# Designing a minibinder against an EthD domain

The surface in question is a mostly helical stretch of an EthD domain-containing protein from Alphaproteobacteria, together with adjoining loops. It mixes hydrophobic, polar and charged side chains. The binder is a 65-residue miniprotein with two helices.

Target sequence: MIKVTILYPNTPGSKFDFDYYLSVHMPLSIARLGAAMTSITVERVVDPGAPWPSPQYTAICSFICESRAAYEAAFFPHMAELQADIPNYTDTEQVVLVSEIAIDHCTPATPADWTIAHA

Starting binder: RRASRASRRRRIRQALRQLRWFLRALEYFAEKAGNPGASPEERKIAAEIYKQAYEQYKDLLKLLN

In silico complex, binder last:
Amino acid sequence: MIKVTILYPNTPGSKFDFDYYLSVHMPLSIARLGAAMTSITVERVVDPGAPWPSPQYTAICSFICESRAAYEAAFFPHMAELQADIPNYTDTEQVVLVSEIAIDHCTPATPADWTIAHA
Amino acid sequence: RRASRASRRRRIRQALRQLRWFLRALEYFAEKAGNPGASPEERKIAAEIYKQAYEQYKDLLKLLN
Repeated sequence: MIKVTILYPNTPGSKFDFDYYLSVHMPLSIARLGAAMTSITVERVVDPGAPWPSPQYTAICSFICESRAAYEAAFFPHMAELQADIPNYTDTEQVVLVSEIAIDHCTPATPADWTIAHA
Repeated sequence: RRASRASRRRRIRQALRQLRWFLRALEYFAEKAGNPGASPEERKIAAEIYKQAYEQYKDLLKLLN
């Protein structure tokens, strides 16, 4: 299983329209990528307060796919449409990470409960 | 001095980033569409994706002219 993580930079003067992202872009993405995404999390990054510095990202989206091939098969037919929508909600260049999931477990948090995902 | 100049430069940079992204997509799917080692169906799908990316690329060029 893989996780796709999209990080939207928080740079001085940058824009991120959360209302458009949540009400337009994400519903569009879900309608296009459909069942290929097994879970979806969208996060609004908050200021952690002093003594921590300002966060480097303002928004995070992540989702899980069965495999890289499953992700590509779902995404590539719609990539032009989805990519073209990005300027409607941000003027930043997002960072895209694709990672292999090594540990997939849910609470409770004891070491004996940790099971490496085999899906 | 109006903030519109800074906003315009930011929009131009975003359009250029989009243009580079679509150019990489066009190169990738042109190669897949022309790959004799791929099935006819795989080549057809790559050609369809290329066509979609090409329409976006043309629209971006109009914005920059």

All structures and binding changes here are computed by a prediction model, not measured. Each mutant is made from the best design so far, the current lead, and compared with it. Substitutions are always in the binder. The first lead is the starting design, which the model cannot place on the target with confidence.

## The two binder helices

True or false: I to L at position 49 changes predicted binding very little. False; it deteriorates. This second-helix substitution only rearranges a hydrophobic side chain. Neither version docks reliably, so contacts cannot explain the drop.

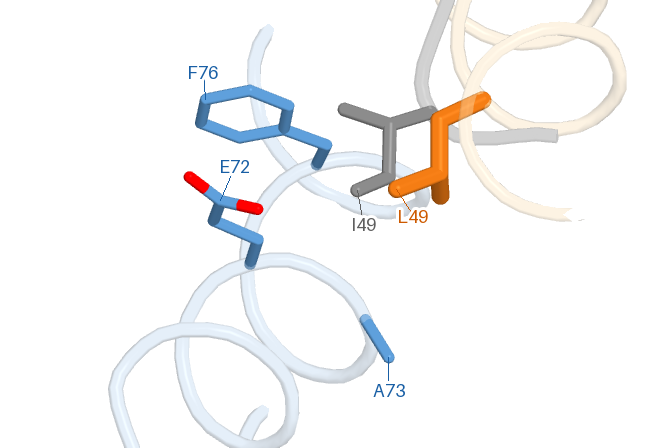
I to L at position 49 near target E72, A73 and F76, with the old side chain gray, the new one orange and target residues blue. Dashes in these pictures mark polar contacts in a single prediction; the text goes by what most predictions agree on, which may be fewer bonds.

Is the mutant with F to M at position 29 and Q to N at position 56 a stronger or weaker predicted binder? Weaker. The first helix loses an aromatic ring and the second has an amide shortened, but the placement is still too uncertain to say why this hurts.

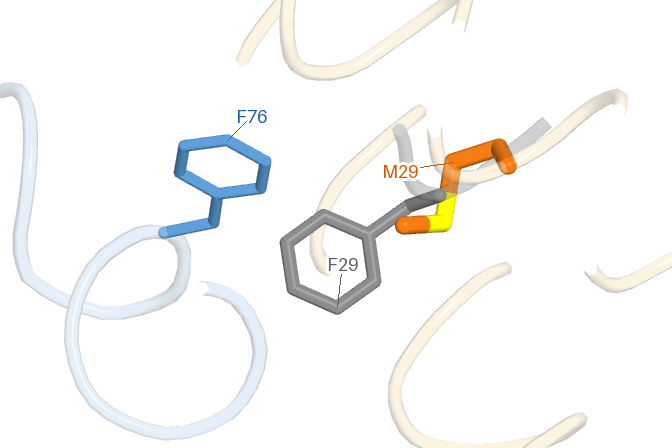
F to M at position 29, near target F76.

Suppose we introduce W to N at position 21 and Q to N at position 52. What happens to predicted binding? It increases greatly, and a credible complex appears. N21 on the first helix hydrogen-bonds to target Q83, while N52 on the second rests against target P77. Smaller side chains may let the helices settle onto the surface, though neither substitution is tested alone. This mutant becomes the current lead.

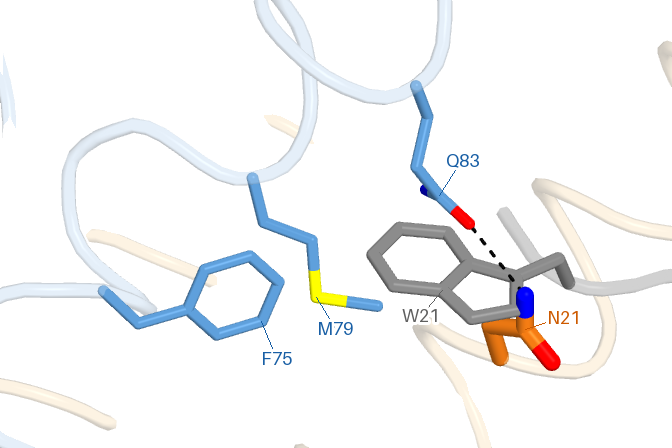
W to N at position 21, with target F75, M79 and Q83.

## The first helix along the target surface

True or false: compared with the current lead, F to V at position 22 changes predicted binding very little. False; it deteriorates. Binder F22 covers target M79 and A80, whereas valine reaches only M79. Binder N21 gains packing against Q83, but binder Q56 loses its hydrogen bond to the M79 backbone. Valine is probably too short to fill this space.

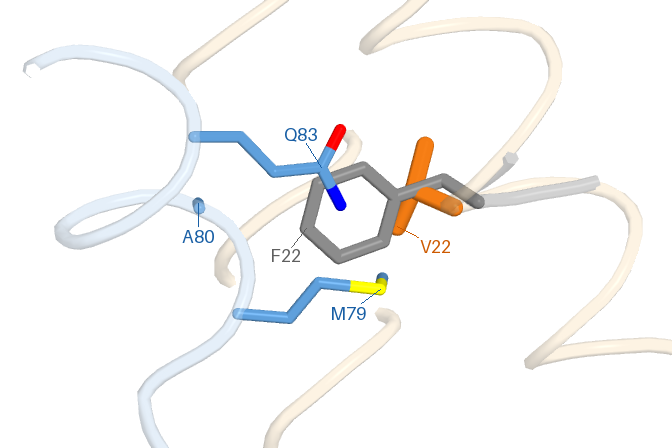
F to V at position 22, with target M79, A80 and Q83.

Does R to H at position 17, with F to Y at position 29, give a stronger or weaker predicted binder? Much weaker, with no dependable placement. In the lead, R17 lies against target E93 and forms a salt bridge with it, and F29 packs against target E72 and F76. Histidine is shorter than arginine and mostly uncharged, while tyrosine adds a hydroxyl to a packed ring. Either could be responsible.

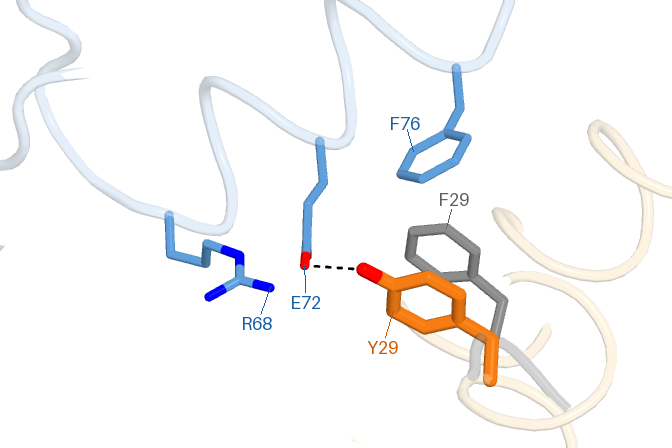
F to Y at position 29, with target R68, E72 and F76.

What happens to predicted binding with Q to H at position 14 and F to L at position 22? It stays put. Binder Q14 touches only target P87; histidine adds contact with I86 and a hydrogen bond to the Q83 backbone. Binder Q18 also gains a hydrogen bond to the target's A80 backbone. Leucine, however, only grazes M79 and loses A80, so gains and losses may cancel. The lead is unchanged.

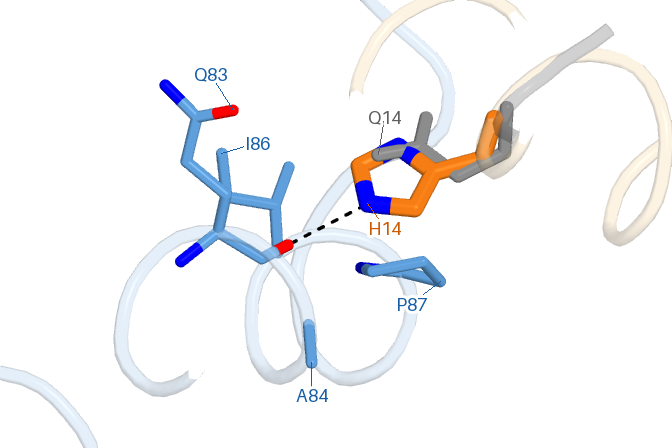
Q to H at position 14, with target Q83, A84, I86 and P87.

True or false: Q to H at position 14 alone changes predicted binding very little. False; it improves. The ring again lies against target I86 and P87 and bonds to the Q83 backbone, supplying both a flat packing surface and a hydrogen-bond donor. The comparison implies that leucine at position 22 offsets this benefit in the previous mutant. H14 joins the current lead.

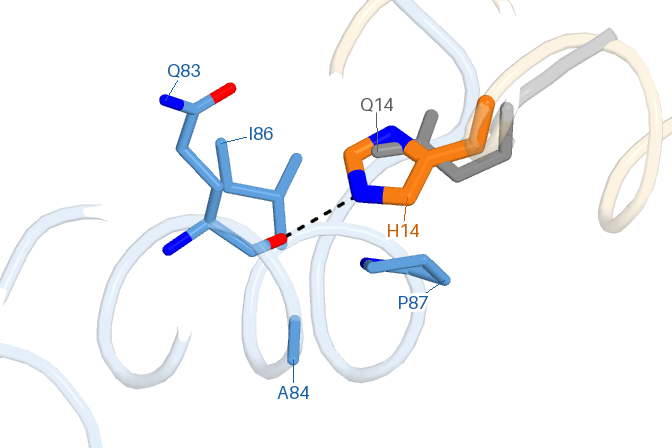
Q to H at position 14 as a single substitution, with target Q83, A84, I86 and P87.

Is the mutant with Q to M at position 18 and A to L at position 53 a stronger or weaker predicted binder? Stronger. Binder Q18 packs only against target Q83, but methionine spreads across A80, Q83 and A84. On the second helix, A53 has no steady contact, while leucine reaches target F76 and M79. Both plausibly bury more hydrophobic surface, though their shares are unknown. Both are carried forward.

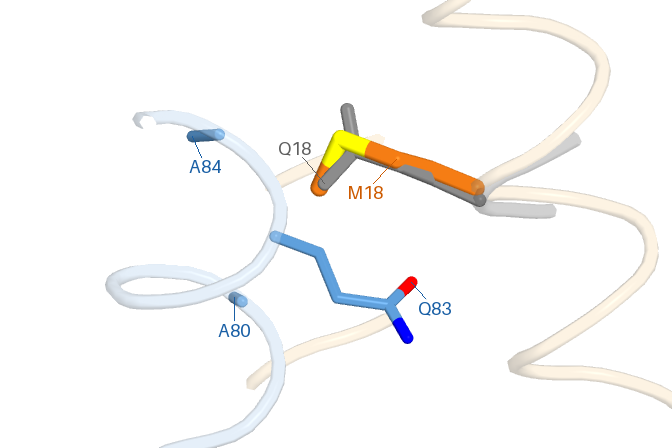
Q to M at position 18, with target A80, Q83 and A84.

## Near the start of each helix

Suppose we introduce A to M at position 3. What happens to predicted binding? It stays about level. Neither side chain makes lasting contact with the target from this end of the first helix, so the added hydrophobic bulk has nothing evident to cover. The lead keeps alanine.

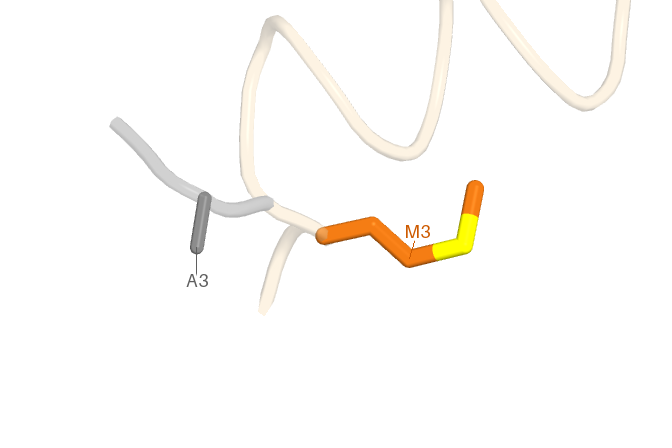
A to M at position 3, with no target residue close enough to draw.

True or false: K to E at position 44 changes predicted binding very little. True. Neither residue engages the target from this second-helix position, which probably explains why even a charge reversal is tolerated. The lead keeps lysine.

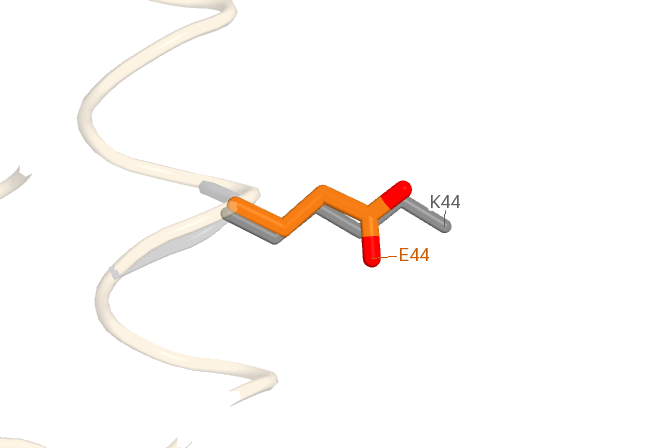
K to E at position 44, with no target residue near enough to show.

## Around target E72, F76 and the loops

Does K to Y at position 32, with I to W at position 49, give a stronger or weaker predicted binder? Much weaker. Binder K32 forms a salt bridge with target E72, whereas tyrosine finds no steady partner. Binder I49 sits against E72 and F76, but tryptophan touches A73 instead. Binder Y28 and F29 also lose their contacts with E72, and A25 loses F76. The missing charge, the added bulk or both appear to unsettle this whole end of the interface.

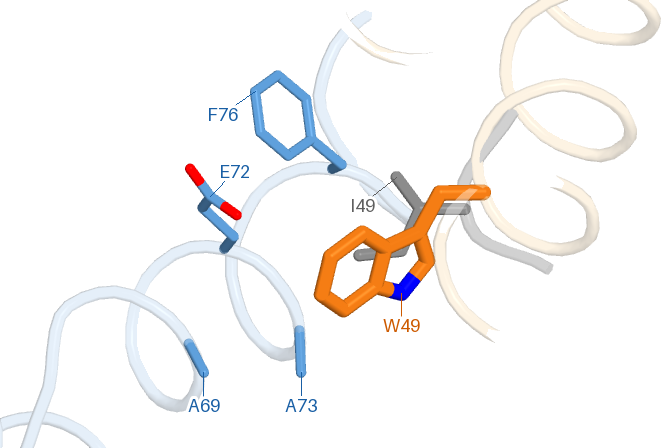
I to W at position 49, with target A69, E72, A73 and F76.

What happens to predicted binding with H to E at position 14 and K to I at position 32? It falls sharply. Glutamate keeps only the contact with target P87, giving up I86, and as a charged carboxylate it cannot donate histidine's hydrogen bond to the Q83 backbone. Isoleucine forfeits the salt bridge to target E72, and binder R10 loses touch with target D91. Both ends of the interface suffer, so neither substitution can be singled out.

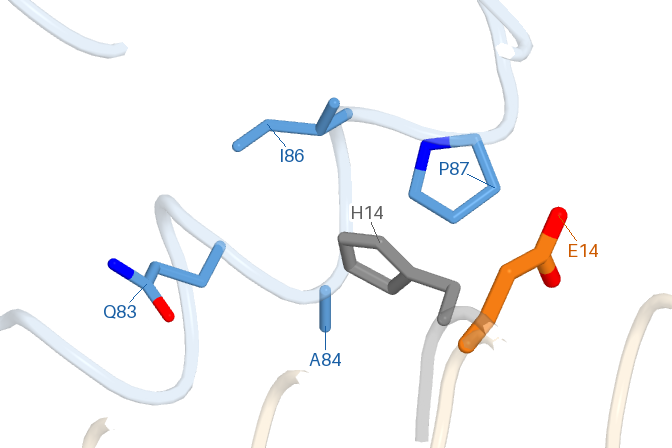
H to E at position 14, with target Q83, A84, I86 and P87.

True or false: R to K at position 17 with Q to Y at position 56 changes predicted binding very little. False; it deteriorates greatly. Lysine still touches target E93 but loses the salt bridge, despite keeping the charge. Binder Q56 hydrogen-bonds to the target backbone at F76, P77, M79 and A80, whereas tyrosine retains only the packing against A80. Binder I49 also loses target E72. Glutamine's amide can both donate and accept hydrogen bonds, which likely suits this backbone, but the two effects are not separated.

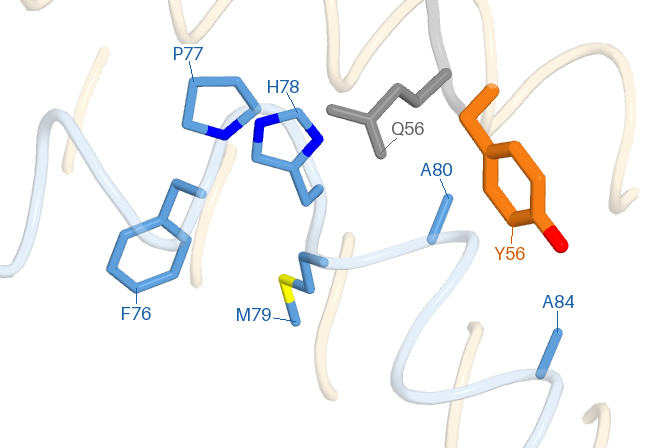
Q to Y at position 56, with target F76, P77, H78, M79, A80 and A84.

Is the mutant with F to L at position 29 and N to H at position 52 a stronger or weaker predicted binder? Weaker. Leucine keeps target F76 but loses E72, and histidine fails to hold asparagine's contact with target P77. Binder I49 shifts from E72 to A73, and binder Y28 picks up F76. These new contacts apparently do not make up for the losses.

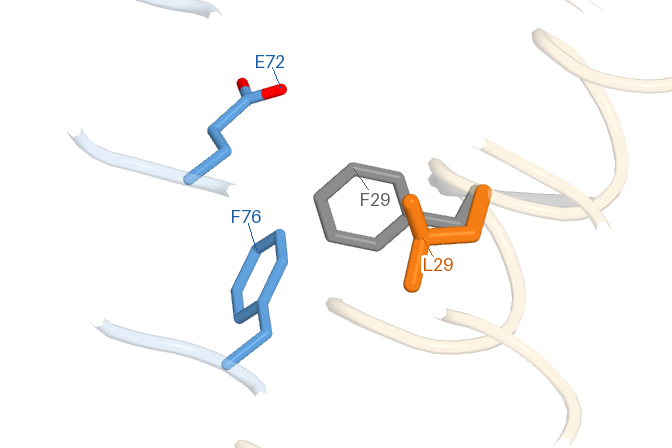
F to L at position 29, with target E72 and F76.

Suppose we introduce M to K at position 18 and N to S at position 52. What happens to predicted binding? It decreases. Lysine keeps target Q83 but leaves A80 and A84, small nonpolar residues that offer its charge no partner. The shorter serine only brushes target P77. Either loss of packing could account for the decline.

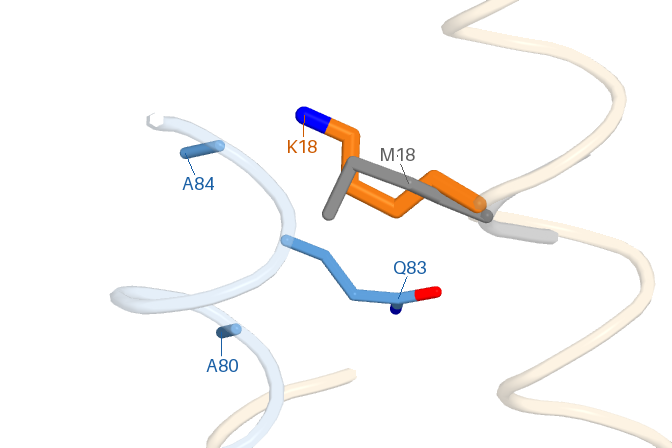
M to K at position 18, with target A80, Q83 and A84.

True or false: F to D at position 29 with K to R at position 32 changes predicted binding very little. False; it deteriorates greatly, and the model can no longer place the binder reliably. Arginine preserves the charge that K32 pairs with target E72. Aspartate removes the ring that covers E72 and F76 and brings a negative charge near E72. That makes it the likelier culprit, though this is only an inference.

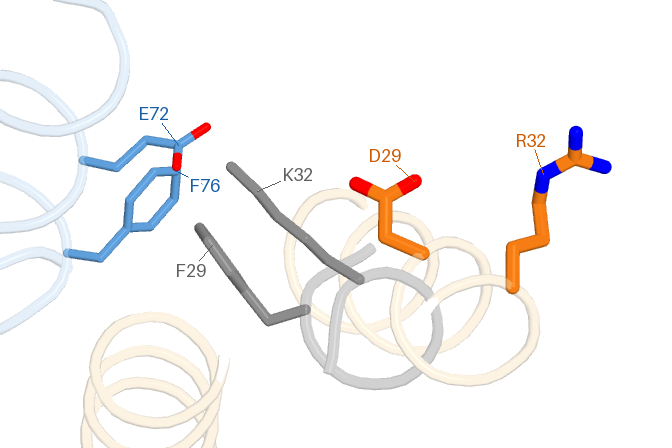
F to D at position 29 and K to R at position 32, with target E72 and F76.

## What this target wants from a binder

The best design overall carries H14, M18, N21, N52 and L53. It is predicted to bind far better than the start, with a confidently modelled interface.

Final binder: RRASRASRRRRIRHALRMLRNFLRALEYFAEKAGNPGASPEERKIAAEIYKNLYEQYKDLLKLLN

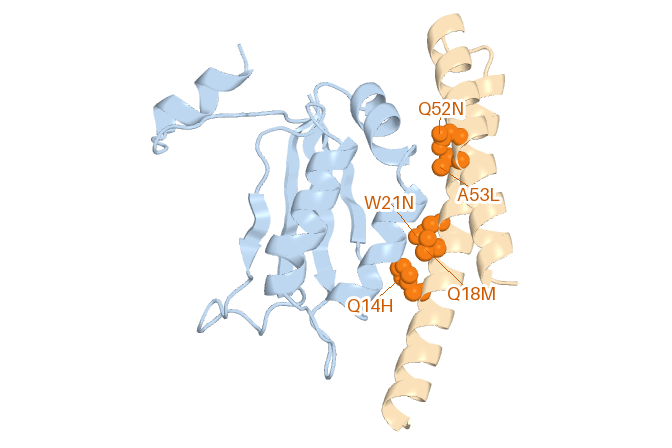
The final complex, with the target pale blue, the binder pale orange and side chains that differ from the start as orange spheres.

The predictions favor a hydrophobic center over target F76, M79, A80 and A84, covered by binder M18, F22, A25, F29, I49 and L53. The case for phenylalanine is clearest at position 22, where both valine and leucine do less well.

Around that center, they favor polar side chains of the right reach: histidine at 14 against target I86, P87 and the Q83 backbone, asparagine at 21 for Q83, asparagine at 52 against P77, and glutamine at 56 for the backbone from F76 to A80. At the acidic ends, binder R17 and R20 pair with target E93, R10 touches D91, and K32 and Y28 hold E72.

The predictions argue against shrinking F22. With less certainty, because these substitutions come in pairs, they also argue against replacing F29, removing the salt bridges, adding bulky aromatics at 49 or 56, and putting charges at 14 or 18. The substitutions tried at positions 3 and 44, away from the target, make little difference.